# Fitting a minibinder to a DUF6017 domain

The site on this DUF6017 domain-containing protein from Eubacteriales poses a problem of mixed chemistry. A nonpolar patch lies between a run of glutamates and a helix bearing lysines, so a binder must cover hydrocarbon without stranding the neighboring charges. All structures and binding changes here come from computation, and none has been checked by measurement.

Target sequence: MDRIELTDAYREIIKENIEYDCMVSRYGKERLDETMELMLEVVLSKRPYIRIAGDDFPREVVKGRFLKINSGHLEYVFDCIDKNTTKVGNIKAYLMAALYNAPATMDSYYRAEVNHDLYGC

Starting 70-residue minibinder: NNMEKEVKKLEKEVEKLIKEFEKKKGSDDHMVRILKRIFDKVKKEKMSDRKKRLLLEIMLEMFEIMKEDQ

A model of the two together, with the target as the first chain:
Amino acid sequence: MDRIELTDAYREIIKENIEYDCMVSRYGKERLDETMELMLEVVLSKRPYIRIAGDDFPREVVKGRFLKINSGHLEYVFDCIDKNTTKVGNIKAYLMAALYNAPATMDSYYRAEVNHDLYGC
Amino acid sequence: NNMEKEVKKLEKEVEKLIKEFEKKKGSDDHMVRILKRIFDKVKKEKMSDRKKRLLLEIMLEMFEIMKEDQ
């Protein structure tokens, strides 16, 4: 009961963060929902450490980065995935690492000019 | 009742924090805009006091994240 309500609350937050209603028309419901459910798994994790690209990170660090993910970060990640011609053996792990790194990667590229409400690539 | 009082207290705190962050970051800041949109939903949409409390508490977590980014 409480976990279902908590999950629904975080889902609403994530949907607003990534501008779901706008992004679903662009990337499709299936792709966006899969991505959002992955983000939910991370922010709701009870594990003290979460594995990203073979390394373990404190849960609160990973949760904080995922709660910063917005539509621009998502566009950047999807563009990077779509440009990747190499077949990925574990697409879930690849997506998780890309999402984890997107806020930091885009911040180091930019001040304010390019990335915040627009494409970061 | 107690839940209703807790929600009203949280609403006041979150509203204050949104205004403070808007002054520091500007009204065009992405996180400020998202937080305002969520807060408007909490105030205007029909939902249980328990759901309101959960959303407001998550918004407080987001404010802590924003403080670390300063």

The binder's helix 2 runs past target Ile13, Glu16 and Asn17. Its helix 3 extends from target Glu5, across Leu6, Ala9, Tyr10 and Ile13, to Leu67 and Lys68. Each step modifies the incumbent, the best design so far, and is judged against it.

## Step 1: Binder positions 51, 55 and 62

The binder with lysine 51 to arginine, leucine 55 to tyrosine and methionine 62 to glutamate is predicted to underperform the incumbent badly. No reliable pose emerges. Originally, Lys51 pairs with target Glu12, while Leu55 and Met62 cover target Ile13. Crowding that nonpolar spot with a ring and a charge may be responsible, but the effects cannot be separated.

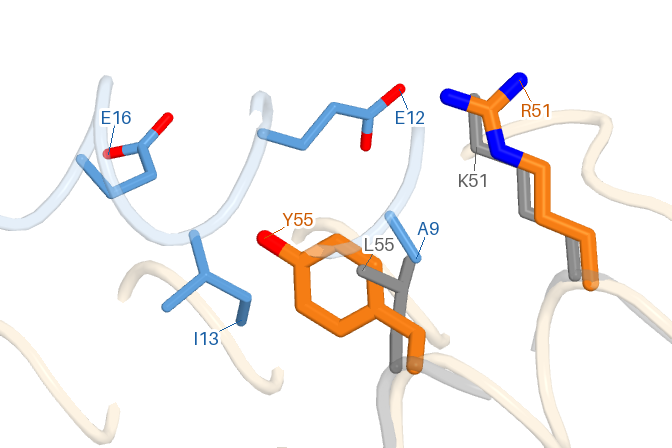
Leucine 55 to tyrosine and lysine 51 to arginine, overlaid on the earlier pose near target Ala9, Glu12 and Ile13 (old side chains gray, new orange, target blue). Throughout, dashed lines are the polar contacts of just the one model drawn; some don't hold up in repeat predictions, and the text doesn't count them.

## Step 2: Binder position 50

Applied to this binder, arginine 50 to threonine is predicted to be neutral and is not retained. Threonine gives up salt bridges to target Asp2 and Glu5 but still rests against Glu5. These pairs probably add little because water competes for them at the interface's edge.

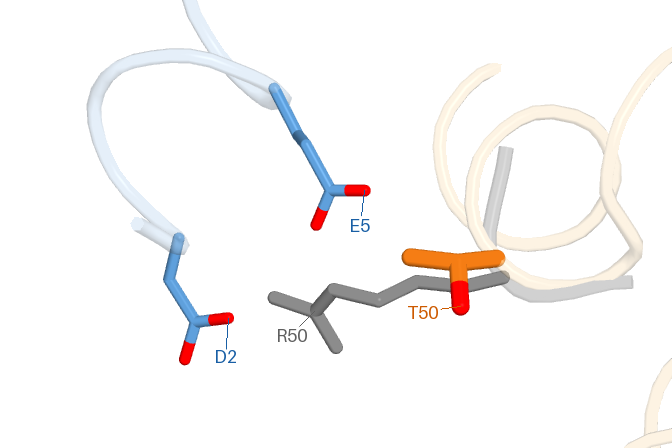
Arginine 50 to threonine near target Asp2 and Glu5.

## Step 3: Binder position 30

Histidine 30 to proline improves predicted engagement and becomes the incumbent. Proline only grazes target Asn70, which histidine lay against. Elsewhere, binder Lys41 reaches target Glu12 and binder Leu54 meets target Ala9, while binder Met62 leaves target Ile13. The local contact does not explain the gain; proline may steady the start of helix 2.

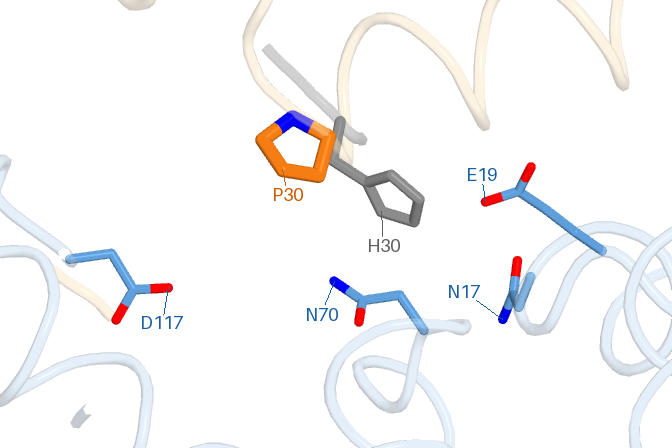
Histidine 30 to proline near target Asn17, Glu19 and Asn70.

## Step 4: Binder positions 41, 50 and 54

With lysine 41 to isoleucine, arginine 50 to glutamine and leucine 54 to valine in place, modelled binding falls far below the incumbent's. Ile41 touches target Glu16 but cannot reproduce lysine's salt bridges to it and Glu12. Gln50 and Val54 both retreat from target Glu5. Since Arg50 alone was dispensable, the other substitutions are the likelier culprits.

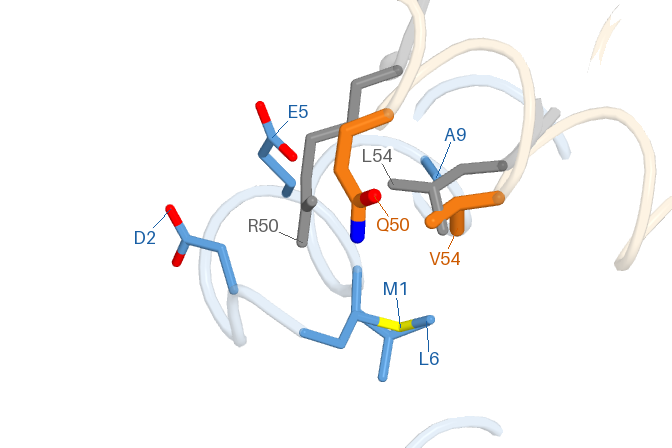
Leucine 54 to valine and arginine 50 to glutamine near target Glu5, Leu6 and Ala9.

## Step 5: Binder position 65

The complex carrying isoleucine 65 to glutamine is computed to be less tightly bound than the incumbent's. Isoleucine covers target Gly64, Leu67 and Lys68, whereas glutamine keeps only Gly64. Binder Met62 now reaches target Leu67, apparently without compensating. A polar amide seems poorly suited to this largely hydrocarbon surface.

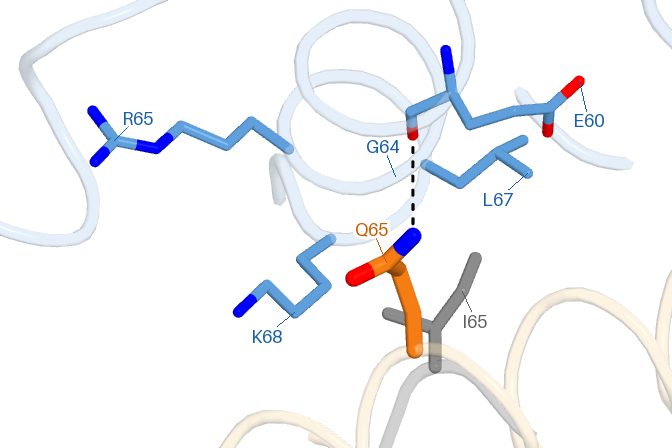
Isoleucine 65 to glutamine near target Gly64, Leu67 and Lys68.

## Step 6: Binder positions 38, 50 and 55

The binder with isoleucine 38 to valine, arginine 50 to histidine and leucine 55 to phenylalanine is expected to trail the incumbent widely. The shorter Val38 loses target Ile13, and His50 trades salt bridges for a hydrogen bond to target Glu5. Phe55 keeps target Ala9 and Ile13 but extends to Glu12. Poorer packing around Ile13 is a plausible cause.

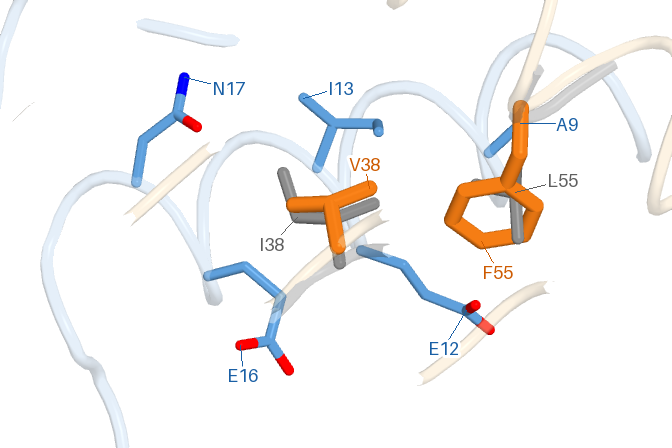
Leucine 55 to phenylalanine and isoleucine 38 to valine near target Ala9, Glu12 and Ile13.

## Step 7: Binder position 37

Arginine 37 to lysine is predicted to be detrimental. Lysine preserves the salt bridge to target Glu16 but loses the hydrogen bond to its backbone. In this setting, arginine's broad guanidinium group seems to offer more than charge.

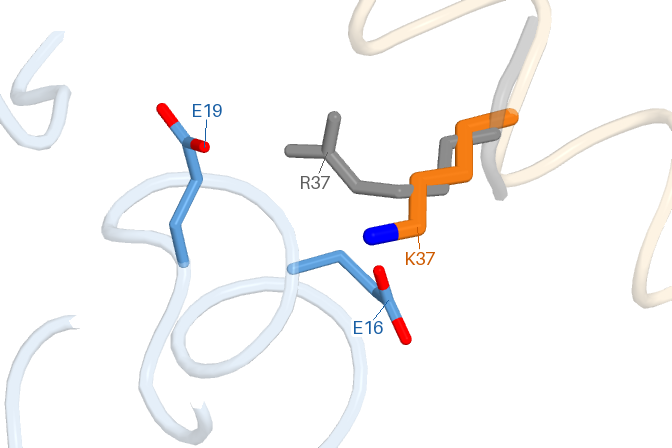
Arginine 37 to lysine near target Glu16 and Glu19.

## Step 8: Binder position 54

Leucine 54 to phenylalanine reduces computed engagement. The ring keeps target Glu5 and Leu6 but lets go of Ala9. New peripheral contacts, including a hydrogen bond from binder Ser48 to target Glu5, apparently cannot offset that lost packing.

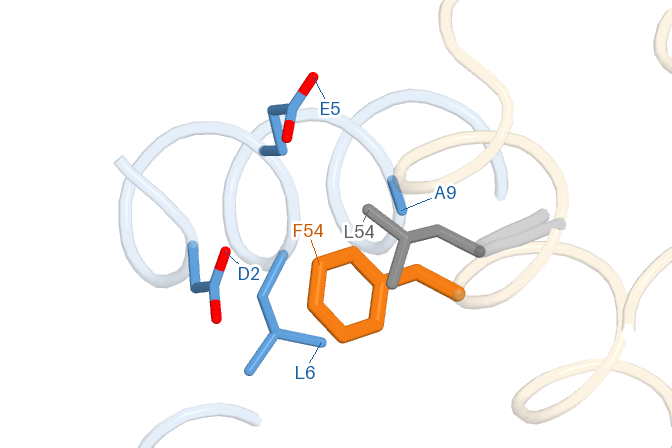
Leucine 54 to phenylalanine near target Glu5, Leu6 and Ala9.

## Step 9: Binder positions 29, 34 and 37

With aspartate 29 to histidine, isoleucine 34 to serine and arginine 37 to lysine in place, the binder is predicted to outbind the incumbent, and all three carry forward. Where isoleucine simply leaned on target Asn17, Ser34 hydrogen-bonds to its side chain and backbone. Lys37 hardly reaches target Glu16, and loop position 29 makes no lasting contact before or after.

Binder Pro30 also settles against target Asn70, binder Met31 meets target Asn17, and binder Arg33 pairs with target Glu19, although binder Leu54 loses target Ala9. A small hydroxyl side chain may seat helix 2 better, but serine's contribution is not isolated. Lys37, unfavorable alone, may simply be tolerated here.

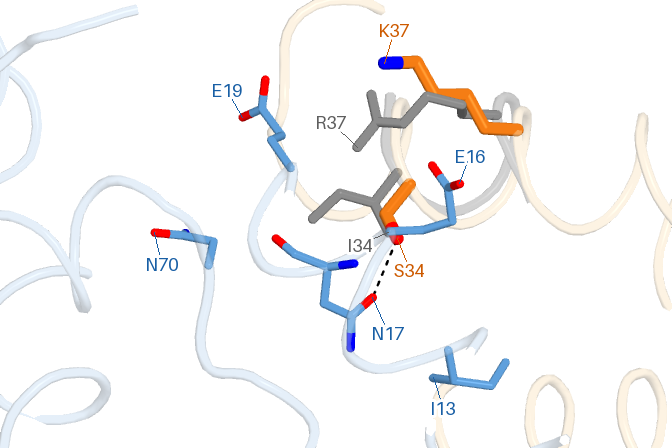
Isoleucine 34 to serine and arginine 37 to lysine near target Glu16, Asn17 and Glu19.

## Step 10: Binder positions 50, 51 and 66

The complex carrying arginine 50 to threonine, lysine 51 to methionine and methionine 66 to leucine is modelled as about equally tight, so the incumbent stays. Salt bridges to target Glu5 and Glu12 disappear. Met51 instead lies against target Glu5 and Ala9, and Leu66 gains contact with target Lys68. Added packing may balance the lost charge pairs.

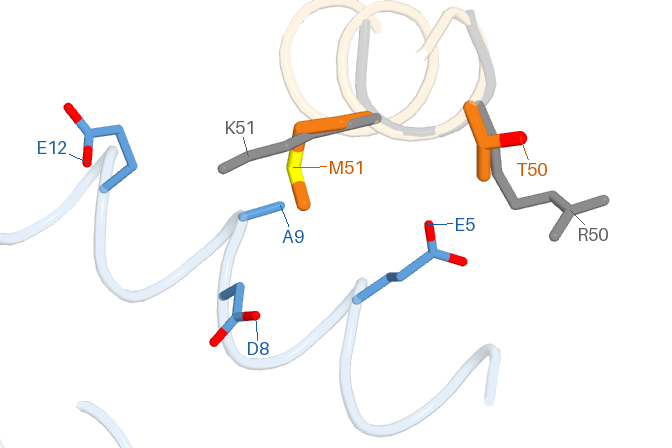
Lysine 51 to methionine and arginine 50 to threonine near target Glu5, Ala9 and Glu12.

## Step 11: Binder positions 31, 50 and 55

The binder with methionine 31 to glutamate, arginine 50 to tyrosine and leucine 55 to tryptophan is predicted to underperform the incumbent severely. Glu31 leaves target Asn17, Tyr50 exchanges the target Glu5 salt bridge for a hydrogen bond to Asp2, and Trp55 spreads toward target Glu12. Binder Pro30, Arg33 and Ser34 all lose interactions, suggesting that new charge or bulk unseats helix 2.

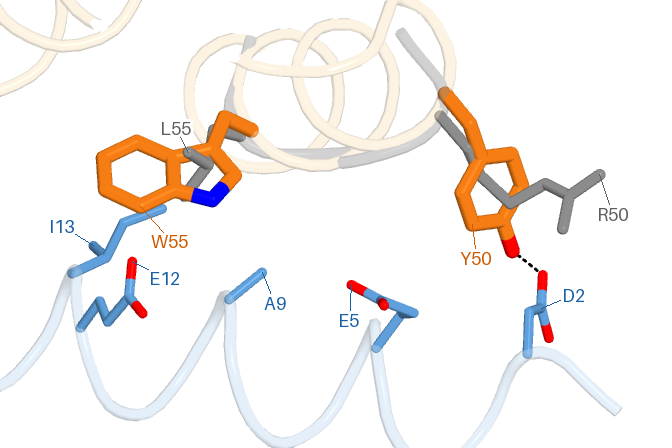
Leucine 55 to tryptophan and arginine 50 to tyrosine near target Asp2, Glu5, Glu12 and Ile13.

## Step 12: Binder position 46

Lysine 46 to valine is predicted to be neutral and is not adopted. Neither side chain at this loop position touches the target consistently, which fits the result.

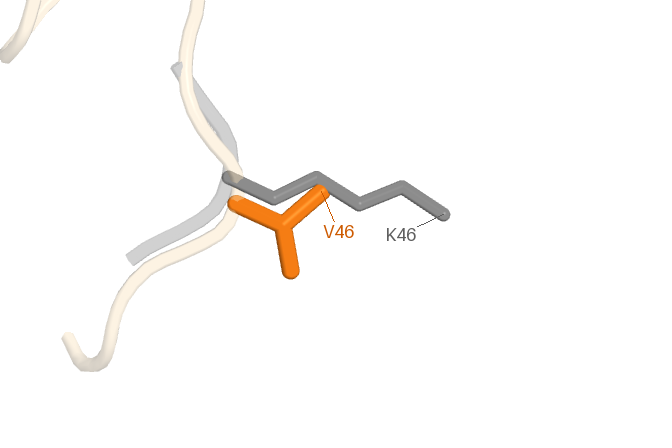
Lysine 46 to valine, with no target residue close enough to draw.

## Step 13: Binder positions 33, 54 and 69

Together, arginine 33 to lysine, leucine 54 to threonine and aspartate 69 to asparagine sharply reduce predicted engagement. Lys33 fails to hold target Glu19, and neutral Asn69 loses the salt bridge to target Lys68. Thr54 shifts from target Glu5 toward Met1 and Ala9, bringing a hydroxyl into nonpolar surroundings. Any of these could contribute.

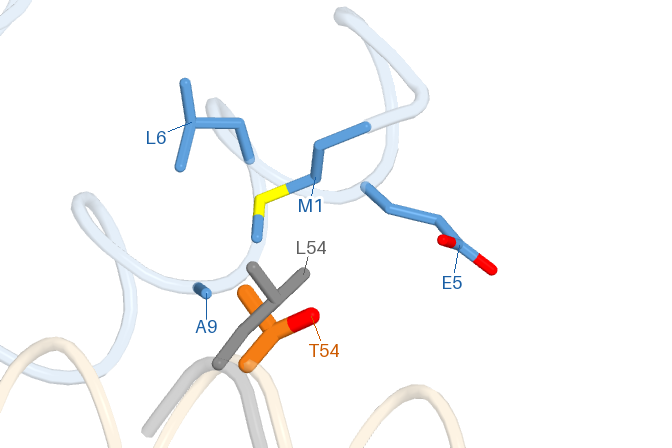
Leucine 54 to threonine near target Met1, Leu6 and Ala9.

## Step 14: Binder positions 34, 51 and 54

With serine 34 to alanine, lysine 51 to leucine and leucine 54 to isoleucine in place, computed binding is weaker than the incumbent's. Ala34 touches target Asn17 without serine's hydrogen bonds, and binder Met31 loses that residue. Leu51 exchanges the target Glu12 salt bridge for contact with Ala9, while Ile54 adds target Met1 and Ala9. The extra packing seemingly cannot repay the lost polar interactions.

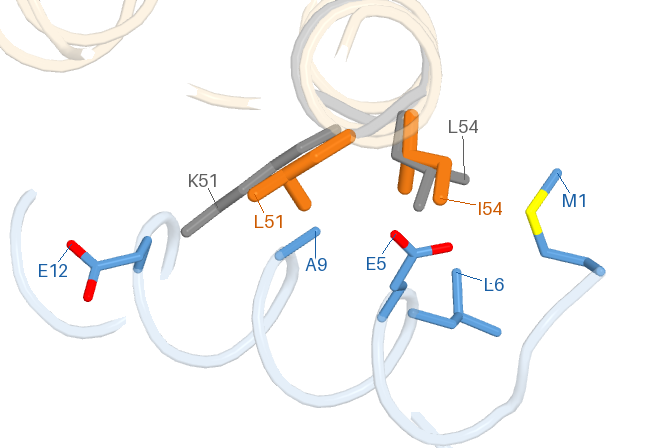
Leucine 54 to isoleucine and lysine 51 to leucine near target Met1, Ala9 and Glu12.

## Step 15: Binder positions 30, 33 and 34

The complex carrying proline 30 to aspartate, arginine 33 to lysine and serine 34 to phenylalanine is predicted to be much looser. Asp30 only brushes target Asn70, and Lys33 again misses target Glu19. Phe34 replaces hydrogen bonds with packing across target Ile13, Glu16 and Asn17. Binder Lys37 and Arg50 gain salt bridges, but binder Ile65 loses target Leu67 and Lys68, suggesting that the whole binder shifts.

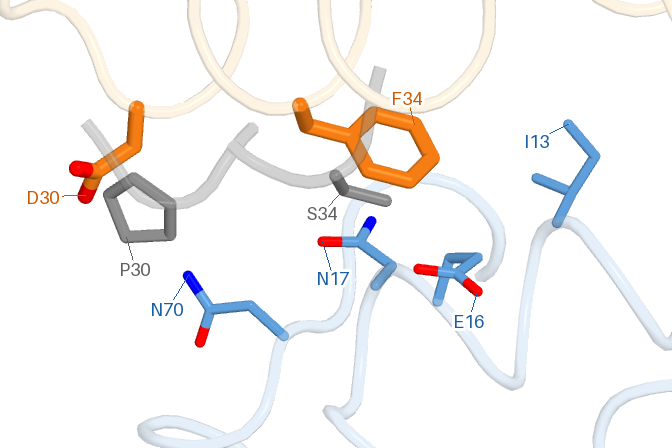
Serine 34 to phenylalanine and proline 30 to aspartate near target Ile13, Asn17 and Asn70.

## Step 16: Binder positions 37, 65 and 69

The binder with lysine 37 to phenylalanine, isoleucine 65 to leucine and aspartate 69 to tyrosine is expected to fall far short of the incumbent. Phe37 lies against target Glu16. Leu65 moves from target Leu67 and Lys68 toward Glu60 and Lys63, and Tyr69 abandons the Lys68 salt bridge for target Val61. Binder Met62 and Met66 pick up the vacated residues, but the end of helix 3 appears displaced.

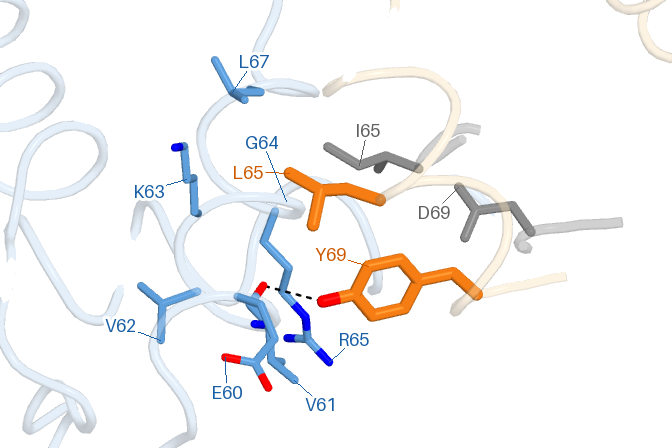
Isoleucine 65 to leucine and aspartate 69 to tyrosine near target Glu60, Val61 and Gly64.

## Step 17: Binder position 51

Applied alone, lysine 51 to methionine is predicted to be neutral, leaving the incumbent unchanged. Packing against target Glu5 and Ala9 replaces the Glu12 salt bridge, so this position apparently does not need a charge.

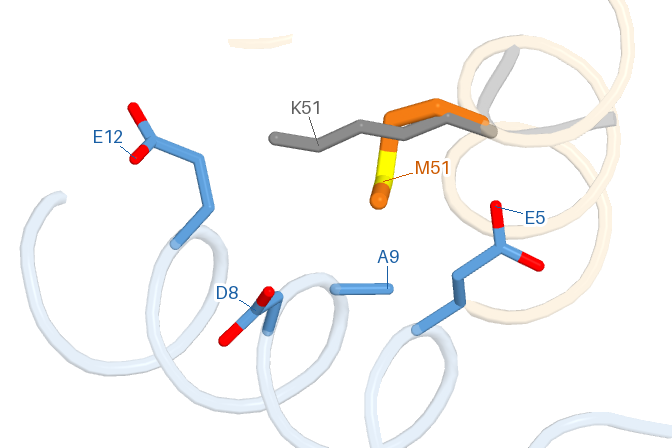
Lysine 51 to methionine near target Glu5, Ala9 and Glu12.

## Step 18: Binder positions 38, 50 and 69

Isoleucine 38 to phenylalanine, arginine 50 to asparagine and aspartate 69 to glutamine together greatly reduce modelled engagement. Asn50 and Gln69 turn salt bridges with target Glu5 and Lys68, respectively, into hydrogen bonds. Phe38 keeps target Ile13 and Glu16 and adds Glu12, while binder Pro30, Met31 and Arg33 lose their partners. The ring may be levering helix 2 away.

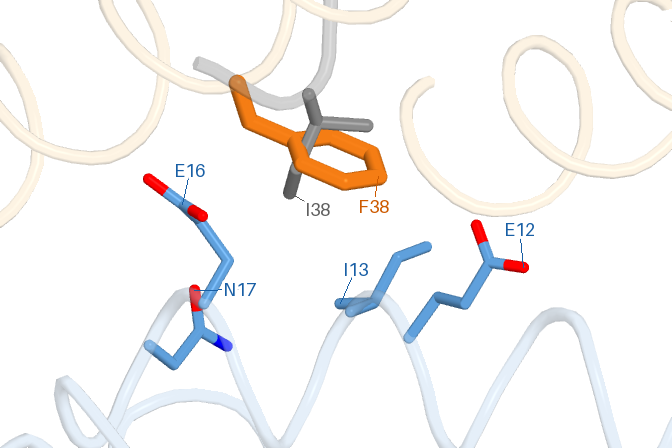
Isoleucine 38 to phenylalanine near target Glu12, Ile13 and Glu16.

## Step 19: Binder position 54

With leucine 54 to phenylalanine in place, the binder is predicted to match the incumbent, which is retained. The ring keeps target Glu5 and Leu6 and adds Asp2, while binder Ser48 and Arg50 gain polar contacts nearby. The contrast with step 8 may arise because this incumbent's Leu54 has no target Ala9 contact to lose.

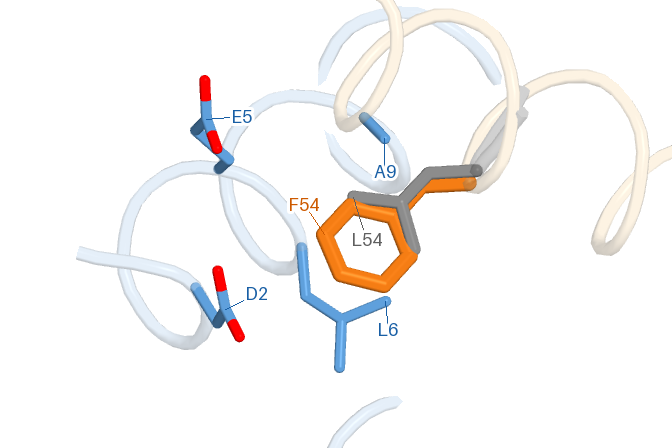
Leucine 54 to phenylalanine near target Asp2, Glu5 and Leu6.

## The resulting design

The best design comes from step 9. It combines histidine 30 to proline with aspartate 29 to histidine, isoleucine 34 to serine and arginine 37 to lysine. It is predicted to bind better than the start, with a confidently modelled interface.

Final sequence: NNMEKEVKKLEKEVEKLIKEFEKKKGSDHPMVRSLKKIFDKVKKEKMSDRKKRLLLEIMLEMFEIMKEDQ

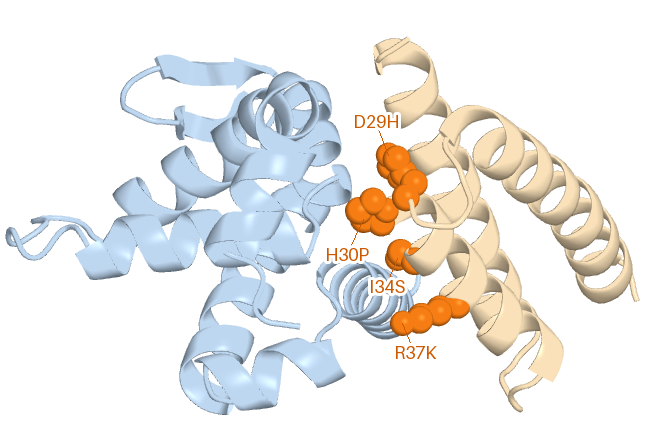
The final complex, with the target pale blue, the binder pale orange and the substituted side chains as orange spheres.

## What this target wants

The predictions favor an aliphatic center: binder Ile38, Leu55 and Ile58 around target Ile13, Leu54 against target Leu6, and Ile65 over target Gly64, Leu67 and Lys68. Binder Ile58 is never varied, nor is Glu61, which engages target Tyr10 and Lys63, so their roles rest on the modelled structure.

Around that center, they favor proline at binder position 30 and a small hydrogen-bonding side chain at 34, facing target Asn17. Binder Arg33, Lys41 and Asp69 pair with target Glu19, Glu16 and Lys68 and seem worth keeping, although each is altered only in combination. Binder positions 46, 50 and 51 appear more permissive, while the effects of lysine at 37 and phenylalanine at 54 depend on context.

The predictions argue against a polar amide at binder position 65 and, more tentatively, aromatic rings at 34, 38 or 55, which occur only in strongly disfavored combinations. Touching more of the target does not by itself improve predicted binding, especially when established contacts loosen elsewhere.